The site on cyanophage baseplate Pam3 plug gp18 domain-containing protein poses a problem of mixed chemistry. Its strands carry aliphatic side chains, while the loops around them present backbone polar groups, further hydrophobic residues and a short acidic run. A binder has to cover greasy surface while compensating any polar group that it takes away from water.

Target sequence: MIDYISIEKNLIPYQFDIQLGGITFTSEINYNGEYDYFTIDLYKGEEVVLLGEKIVYGKPLFTTFLHLPIPPVLIVPLDLADEETRVTYENLNVKVFLYIIGDEPDAIQ

Starting binder, an 86-residue miniprotein with three helices: MARYRSEDFFNARRAFRYYARRDPERARYYFERNRDLVLDFLREQMRESVEYFLRRGDFRRAEESARYYERLMRYFEEFLEFLARL

Modelled complex:
Amino acid sequence: MIDYISIEKNLIPYQFDIQLGGITFTSEINYNGEYDYFTIDLYKGEEVVLLGEKIVYGKPLFTTFLHLPIPPVLIVPLDLADEETRVTYENLNVKVFLYIIGDEPDAIQ
Amino acid sequence: MARYRSEDFFNARRAFRYYARRDPERARYYFERNRDLVLDFLREQMRESVEYFLRRGDFRRAEESARYYERLMRYFEEFLEFLARL
């Protein structure tokens, strides 16, 4: 079973806490209704990690140039059935999911 | 030269699935292409991140950044093996 980030589209924009590699971050999801795409902001405590990253089908999230070290997880928007080609309001959390890969605890002790 | 775009990943994955039961040799080519496209993207991101911190004299964060991207590349390879079983 592969984990994914569950998104409640009807509540966007909203913030939620998420644990990545045992560390708690705060995320904010936004939606642009004019161009039908989502963005994600990521915070660690009060510190901004990344703002306004567009959620693009098949593109790993949180791998930007100014990215501060965060737990090494790979988050990829995918439809495992390969029926979709974009992340849209209609298909997010229905066919396209933000899959979390490699969420291993750093502290095995 | 080739710059990663998510459409390229998607196209390579679709080709892999088409050939998986028809032509295993060609399916292997598209599996490896899928892997190479994302690994090249992650390597480029690693280079840019490391150079950013080196230019600022932050050698510890440059090292941490390199380790971060190396773990992501390893996890991506594991993810591709998972996808190949679907």

All structures and binding outcomes here come from prediction, not measurement. Each step is compared with the parent sequence, meaning the best-ranked design up to that point.

Step 1 is Arg13Ser/Tyr69Asn, and this variant is predicted to bind the target worse. In the parent sequence, binder Arg13 forms a salt bridge with target Asp82 and a hydrogen bond to the Leu80 backbone, while binder Tyr69 rests on target Thr63 and bonds to its backbone. The shorter replacements plausibly cannot reach these partners, but the variant has no reliable placement, and neither change can be blamed separately. Both are dropped.

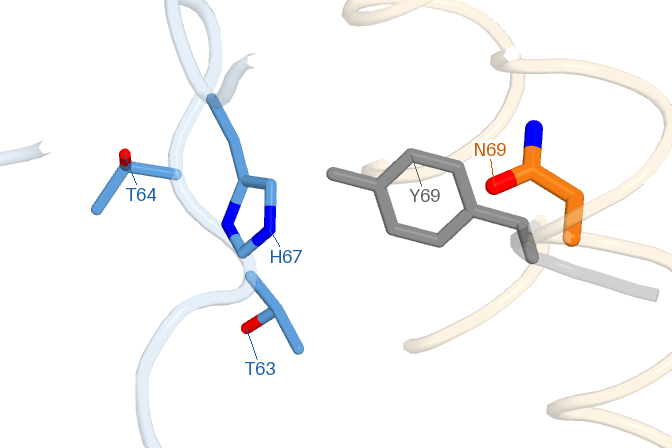
Tyr69Asn is overlaid on the parent pose near target Thr63, Thr64 and His67, with the old side chain gray, the new one orange and target residues blue. Throughout, dashed lines are the polar contacts of just the one model drawn; the discussion ignores those that don't recur across predictions.

Once Phe76Trp is introduced in step 2, the modelled interaction strengthens. Phe76, on the binder's third helix, meets target Leu74, whereas tryptophan reaches both Leu74 and Val76. The larger indole appears to cover this aliphatic strand more fully. Other contacts adjust too: binder Leu83 gains target Leu80, for example, and binder Gln45 leaves target Thr63. Trp76 is carried forward.

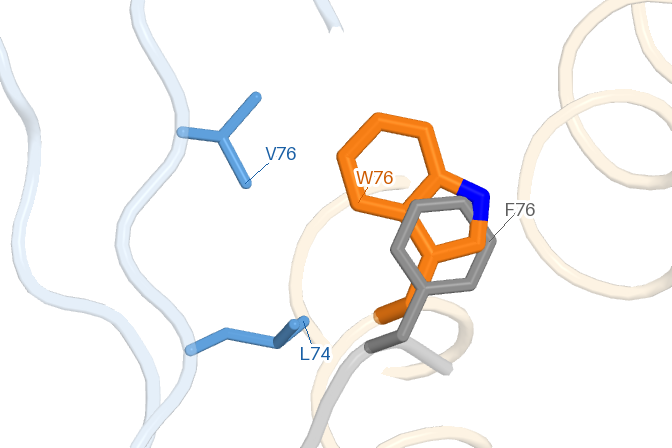
Phe76Trp is shown with target Leu74 and Val76.

For Phe79Glu in step 3, the model reports greatly impaired binding. Binder Phe79, a turn further along the third helix, sits among target Ile2, Leu78 and Ile101. Glutamate yields no dependable complex, probably because a carboxylate would have to shed water among side chains that cannot compensate its charge. Phe79 stays.

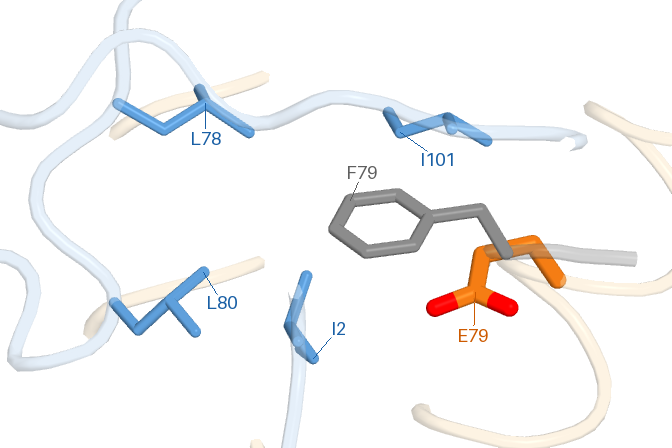
Phe79Glu is overlaid on the parent pose beside target Ile2, Leu78, Leu80 and Ile101.

In step 4, Tyr4Phe is expected to leave the binder holding the target far more tightly. Tyr4, in the binder's opening loop, touches target Val56, Gly58 and Lys59 and hydrogen bonds to the backbone of Tyr57 and Gly58. Phenylalanine keeps only the packing against Gly58 and Lys59, while binder Ser6 now bonds to the target Tyr57 backbone. One reading is that the tyrosine hydroxyl costs more to bury than its bonds repay. Phe4 joins the parent sequence.

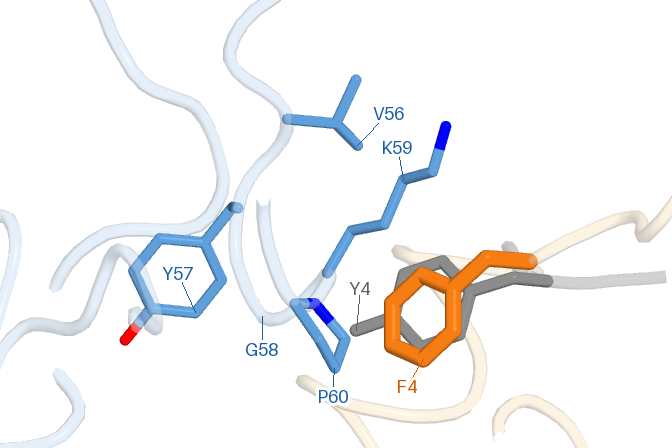
Tyr4Phe is shown with target Val56, Tyr57, Gly58, Lys59 and Pro60.

Step 5 brings Phe10His/Arg13Lys, and the prediction for this variant is better binding. On the binder's first helix, His10 keeps the contact with target Thr85 but gives up Tyr57. Binder Lys13 preserves the salt bridge to target Asp82 and also reaches Thr85. Elsewhere, binder Gln45 gains a bond to the target Thr63 backbone, and binder Arg17 loses its salt bridge to target Asp82. A smaller polar ring and a flexible cation may suit this acidic loop, though their contributions cannot be separated. Both are kept.

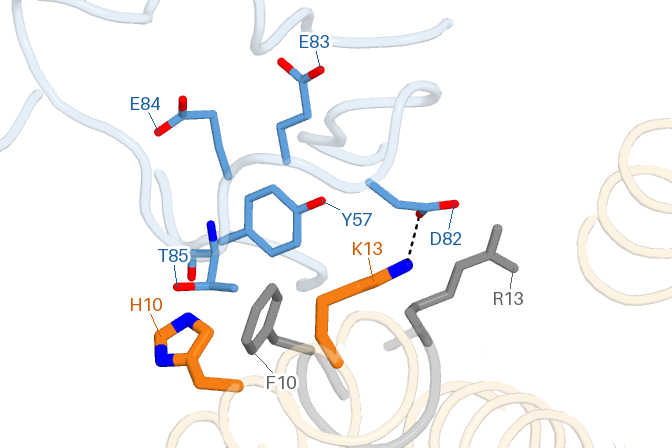
Phe10His/Arg13Lys is shown with target Tyr57 and Asp82 through Thr85.

With Phe9Tyr in place in step 6, the computed interaction weakens sharply. Binder Phe9, on the first helix, lies against target Tyr57 and Gly58. With tyrosine the binder moves, putting that ring against target Ile2 and Tyr4 and breaking the salt bridge made by binder Lys13. The original niche seemingly has no room or partner for an added hydroxyl. Phe9 is retained.

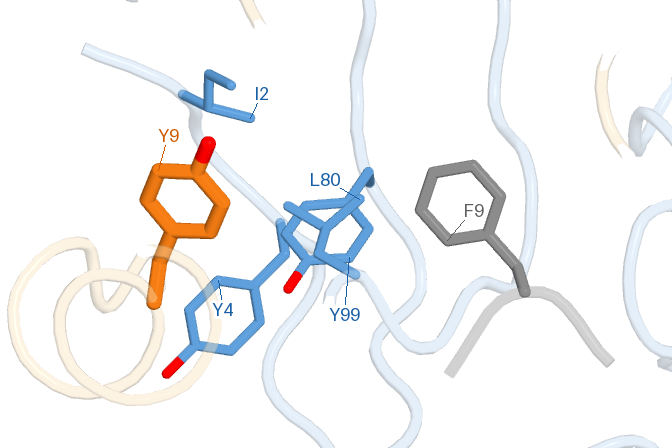
Phe9Tyr is shown near target Ile2, Tyr4, Leu80 and Tyr99, with the parent binder overlaid on the variant's pose.

The model's result for Phe53Trp, step 7, is essentially unaltered binding. Phe53, on the binder's second helix, has no consistent contact with the target, and tryptophan only grazes target Leu66. The extra ring surface apparently goes mostly unused, and the parent sequence stands.

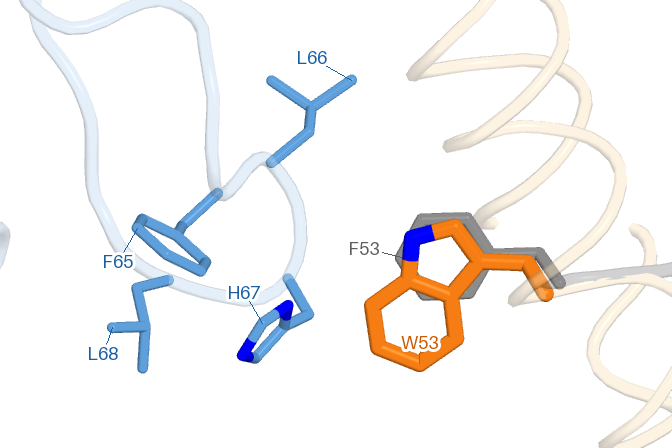
Phe53Trp is shown with target Phe65, Leu66, His67 and Leu68.

In step 8, Leu42Gln/Tyr69Arg is predicted to leave the binder attached far less tightly. Binder Leu42, on the second helix, covers target Pro60 and Thr63, and binder Tyr69 meets the same threonine from the third helix. The variant cannot be placed with confidence. Losing nonpolar cover over this loop is a reasonable explanation, but either change or both could be responsible. Neither is kept.

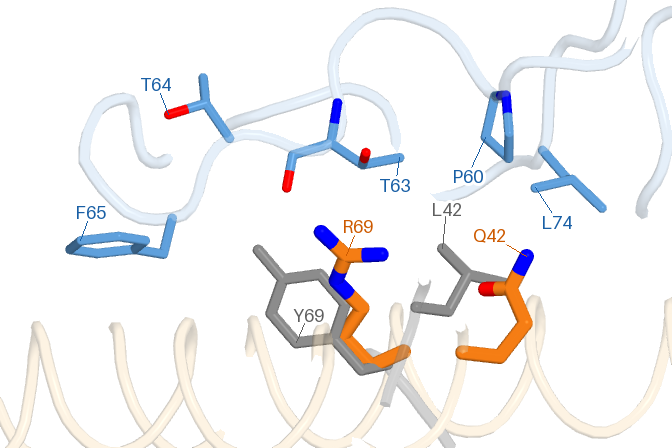
Leu42Gln/Tyr69Arg is overlaid on the parent pose near target Pro60, Thr63, Thr64, Phe65 and Leu74.

Step 9 is the reversal Phe4Tyr, and this variant is computed to bind far worse. The binder's ring still lies on target Gly58 and Lys59, and a hydrogen bond to the Gly58 backbone returns. However, target Thr63 loses its packing with binder Leu42 and its backbone bond with binder Gln45. As in step 4, an additional hydrogen bond need not improve the interface as a whole. Phe4 stays.

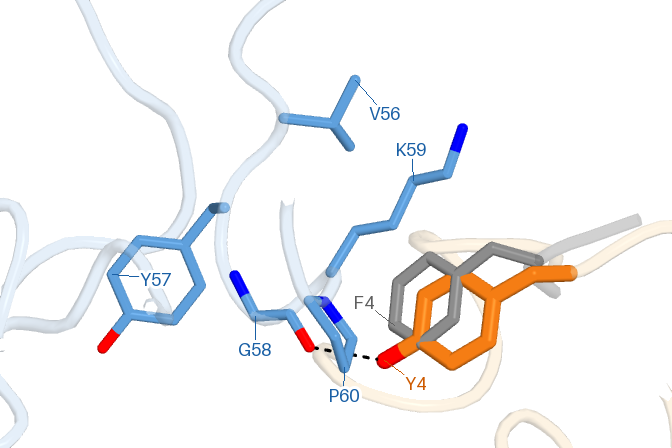
Phe4Tyr is shown beside the target loop from Val56 to Pro60.

Once Leu42Phe is made in step 10, the predicted interaction weakens greatly. The ring keeps leucine's contacts with target Pro60 and Thr63 and adds Leu74. Its neighbors lose out, however: binder Phe41 leaves target Pro60, and binder Gln45 loses its hydrogen bonds to target Thr63. The added bulk may wedge the second helix away from the loop, so leucine's size seems to matter. Leu42 remains.

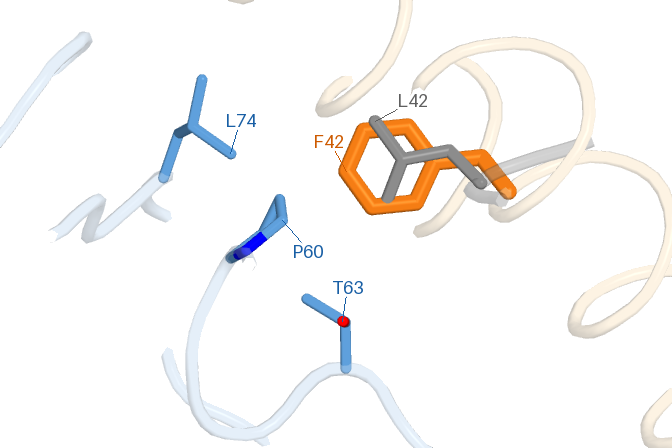
Leu42Phe is shown with target Pro60, Thr63 and Leu74.

For Ala12Leu in step 11, the model returns severely impaired binding. Ala12, on the binder's first helix, makes no lasting target contact, and the variant settles into no trustworthy arrangement, so contacts do not explain the result. Crowding by the larger side chain is only a possibility. The change is discarded.

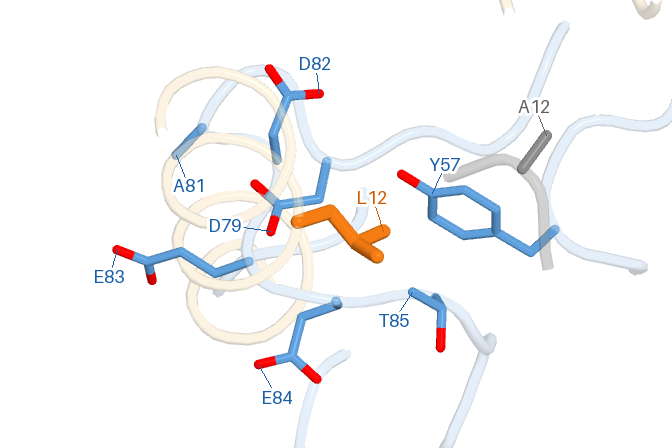
Ala12Leu is overlaid on the parent pose near target Tyr57, Asp79 and Ala81 through Thr85.

Phe9Lys, in step 12, is expected to leave the binder with a much looser hold. The binder's position 9 leaves target Tyr57 and Gly58 for Met1 and Ile2 as the complex rearranges, and binder Phe4 also loses its usual partners. Together with Phe9Tyr, this suggests that the niche suits a wholly nonpolar ring. The parent sequence is unchanged.

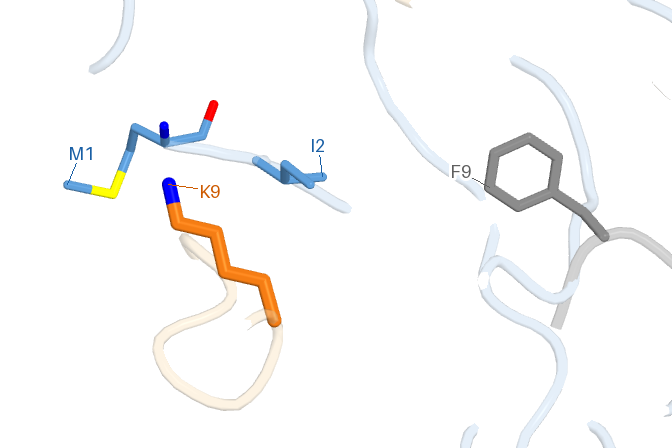
Phe9Lys is shown near target Met1 and Ile2, with the parent binder overlaid on the variant's pose.

Step 13 tries Phe4Asp, a variant predicted to bind far worse. The packing against target Gly58 and Lys59 disappears, and in a shifted complex binder Asp4 pairs backbone to backbone with target Tyr4. Binder Phe9 is dislodged and the Lys13 salt bridge breaks. Aspartate presumably lacks the flat, nonpolar face that this loop favors. Phe4 is kept.

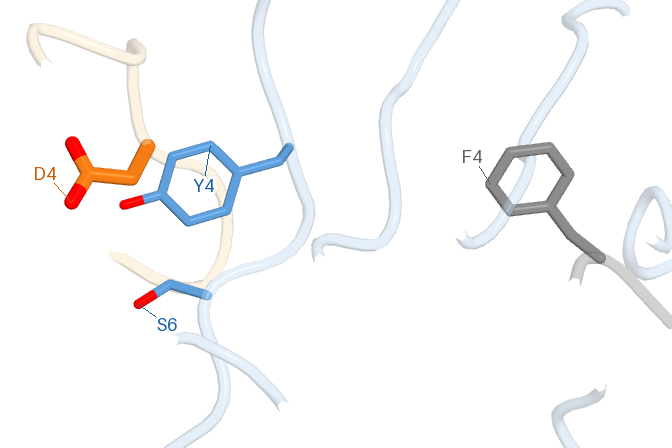
Phe4Asp is shown near target Tyr4 and Ser6, with the parent binder overlaid on the variant's pose.

When Ser6Met enters in step 14, the modelled interaction becomes much weaker. Ser6, early in the binder's first helix, only brushes target Val56. Methionine lies against target Tyr57, but the binder shifts, and its Val38 and Leu42 lose target Pro60 and Thr63, respectively. The longer side chain may gain its local contact at the expense of the second helix. Ser6 stays.

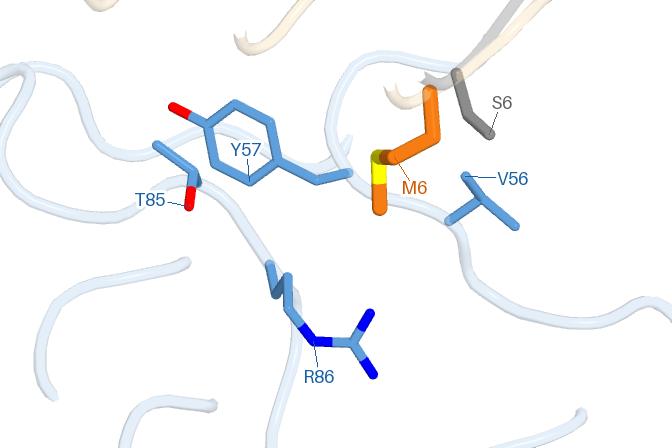
Ser6Met is shown with target Val56, Tyr57, Thr85 and Arg86.

The model's output for His10Trp, step 15, is strongly impaired binding. Both binder side chains touch target Thr85, so the contacts offer no explanation. An indole may simply be too large or too greasy beside this polar loop. His10 is retained.

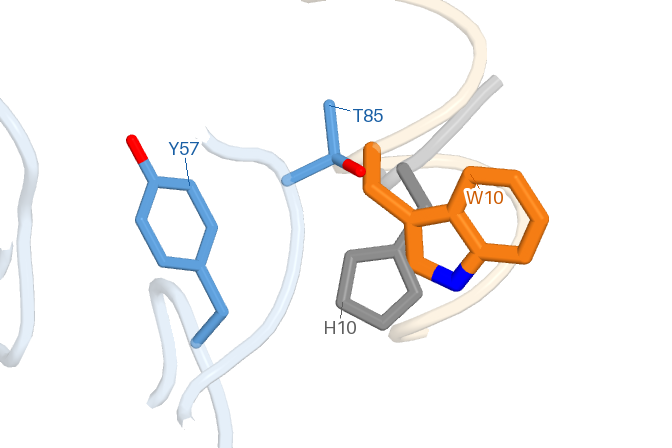
His10Trp is shown with target Tyr57 and Thr85.

In step 16, Arg17His is predicted to loosen the binder's hold. Arg17, on the binder's first helix, lies along target Glu83 and hydrogen bonds to its backbone, whereas histidine scarcely reaches target Asp82. Being shorter and mostly neutral, it is likely a poorer match for the acidic loop. Arg17 remains.

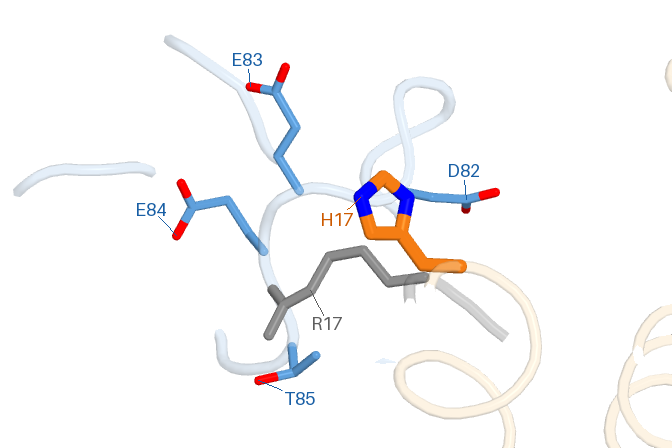
Arg17His is shown with target Asp82, Glu83, Glu84 and Thr85.

Step 17 is Tyr75Val, and here the computed binding is far worse. Tyr75, on the binder's third helix, spans target Leu74, Ile101 and Gly102. Valine retains Leu74 and Ile101, but the binder repositions, pulling its Phe4 off target Gly58 and Lys59 and its Phe9 off target Tyr57. Reduced reach may be responsible, as may valine's lower preference for helices. The change is dropped.

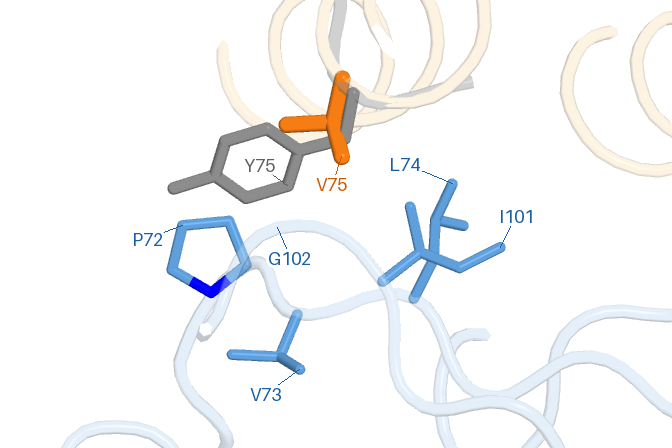
Tyr75Val is shown with target Pro72, Val73, Leu74, Ile101 and Gly102.

Once Phe79Ile is introduced in step 18, the predicted interaction weakens drastically. In the current parent sequence, binder Phe79 bridges target Ile2, Leu80 and Ile101, and with isoleucine no convincing complex emerges. Since both glutamate and isoleucine fare badly, the position appears to need the ring's size and shape as well as its hydrophobicity. Phe79 stays.

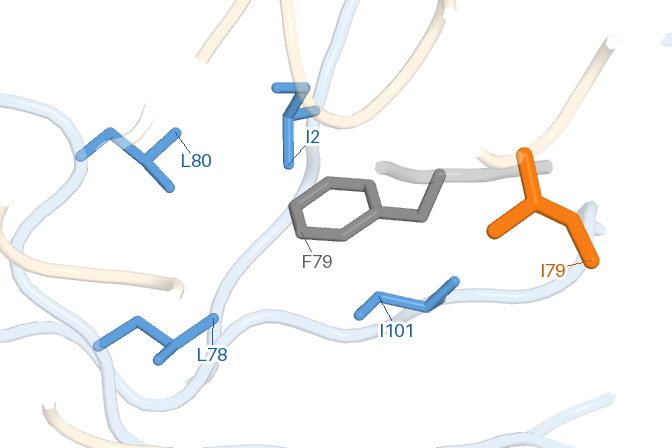
Phe79Ile is overlaid on the parent pose beside target Ile2, Leu78, Leu80 and Ile101.

The best design overall is the one from step 5, which carries Tyr4Phe/Phe10His/Arg13Lys/Phe76Trp. It ranks far above the start in predicted binding, and its interface is modelled with confidence.

Final sequence: MARFRSEDFHNAKRAFRYYARRDPERARYYFERNRDLVLDFLREQMRESVEYFLRRGDFRRAEESARYYERLMRYWEEFLEFLARL

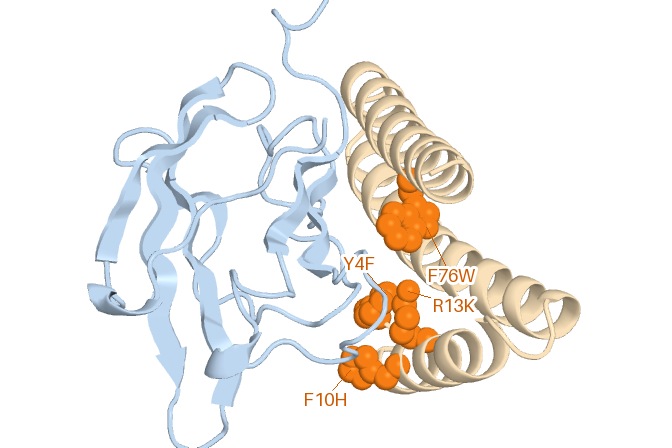
The whole final complex is shown with the target pale blue, the binder pale orange and the side chains that differ from the start as orange spheres.

The predictions favor a binder that covers the target's aliphatic strands with broad aromatic side chains. Binder Trp76 spans target Leu74, Val76, Leu78 and Ile101, flanked on its own helix by Tyr75 and Phe79, where smaller branched residues do poorly. Against the target loop from Tyr57 to Lys59, plain phenylalanine is preferred at binder positions 4 and 9. Around target Pro60 and Thr63, the favored arrangement has a leucine at binder position 42, with Gln45 and Tyr69 supplying hydrogen bonds, although neither of those is tested alone. The acidic loop from target Asp82 to Thr85 is best met by binder His10 and Lys13, which are supported as a pair, and by the long cationic Arg17.

The predictions argue against a hydroxyl or a charge at binder positions 4 and 9, an acid at 79, and added bulk at 6, 10, 12 and 42. They favor judging each new contact by what happens to the rest of the interface, since a local gain often comes with losses elsewhere.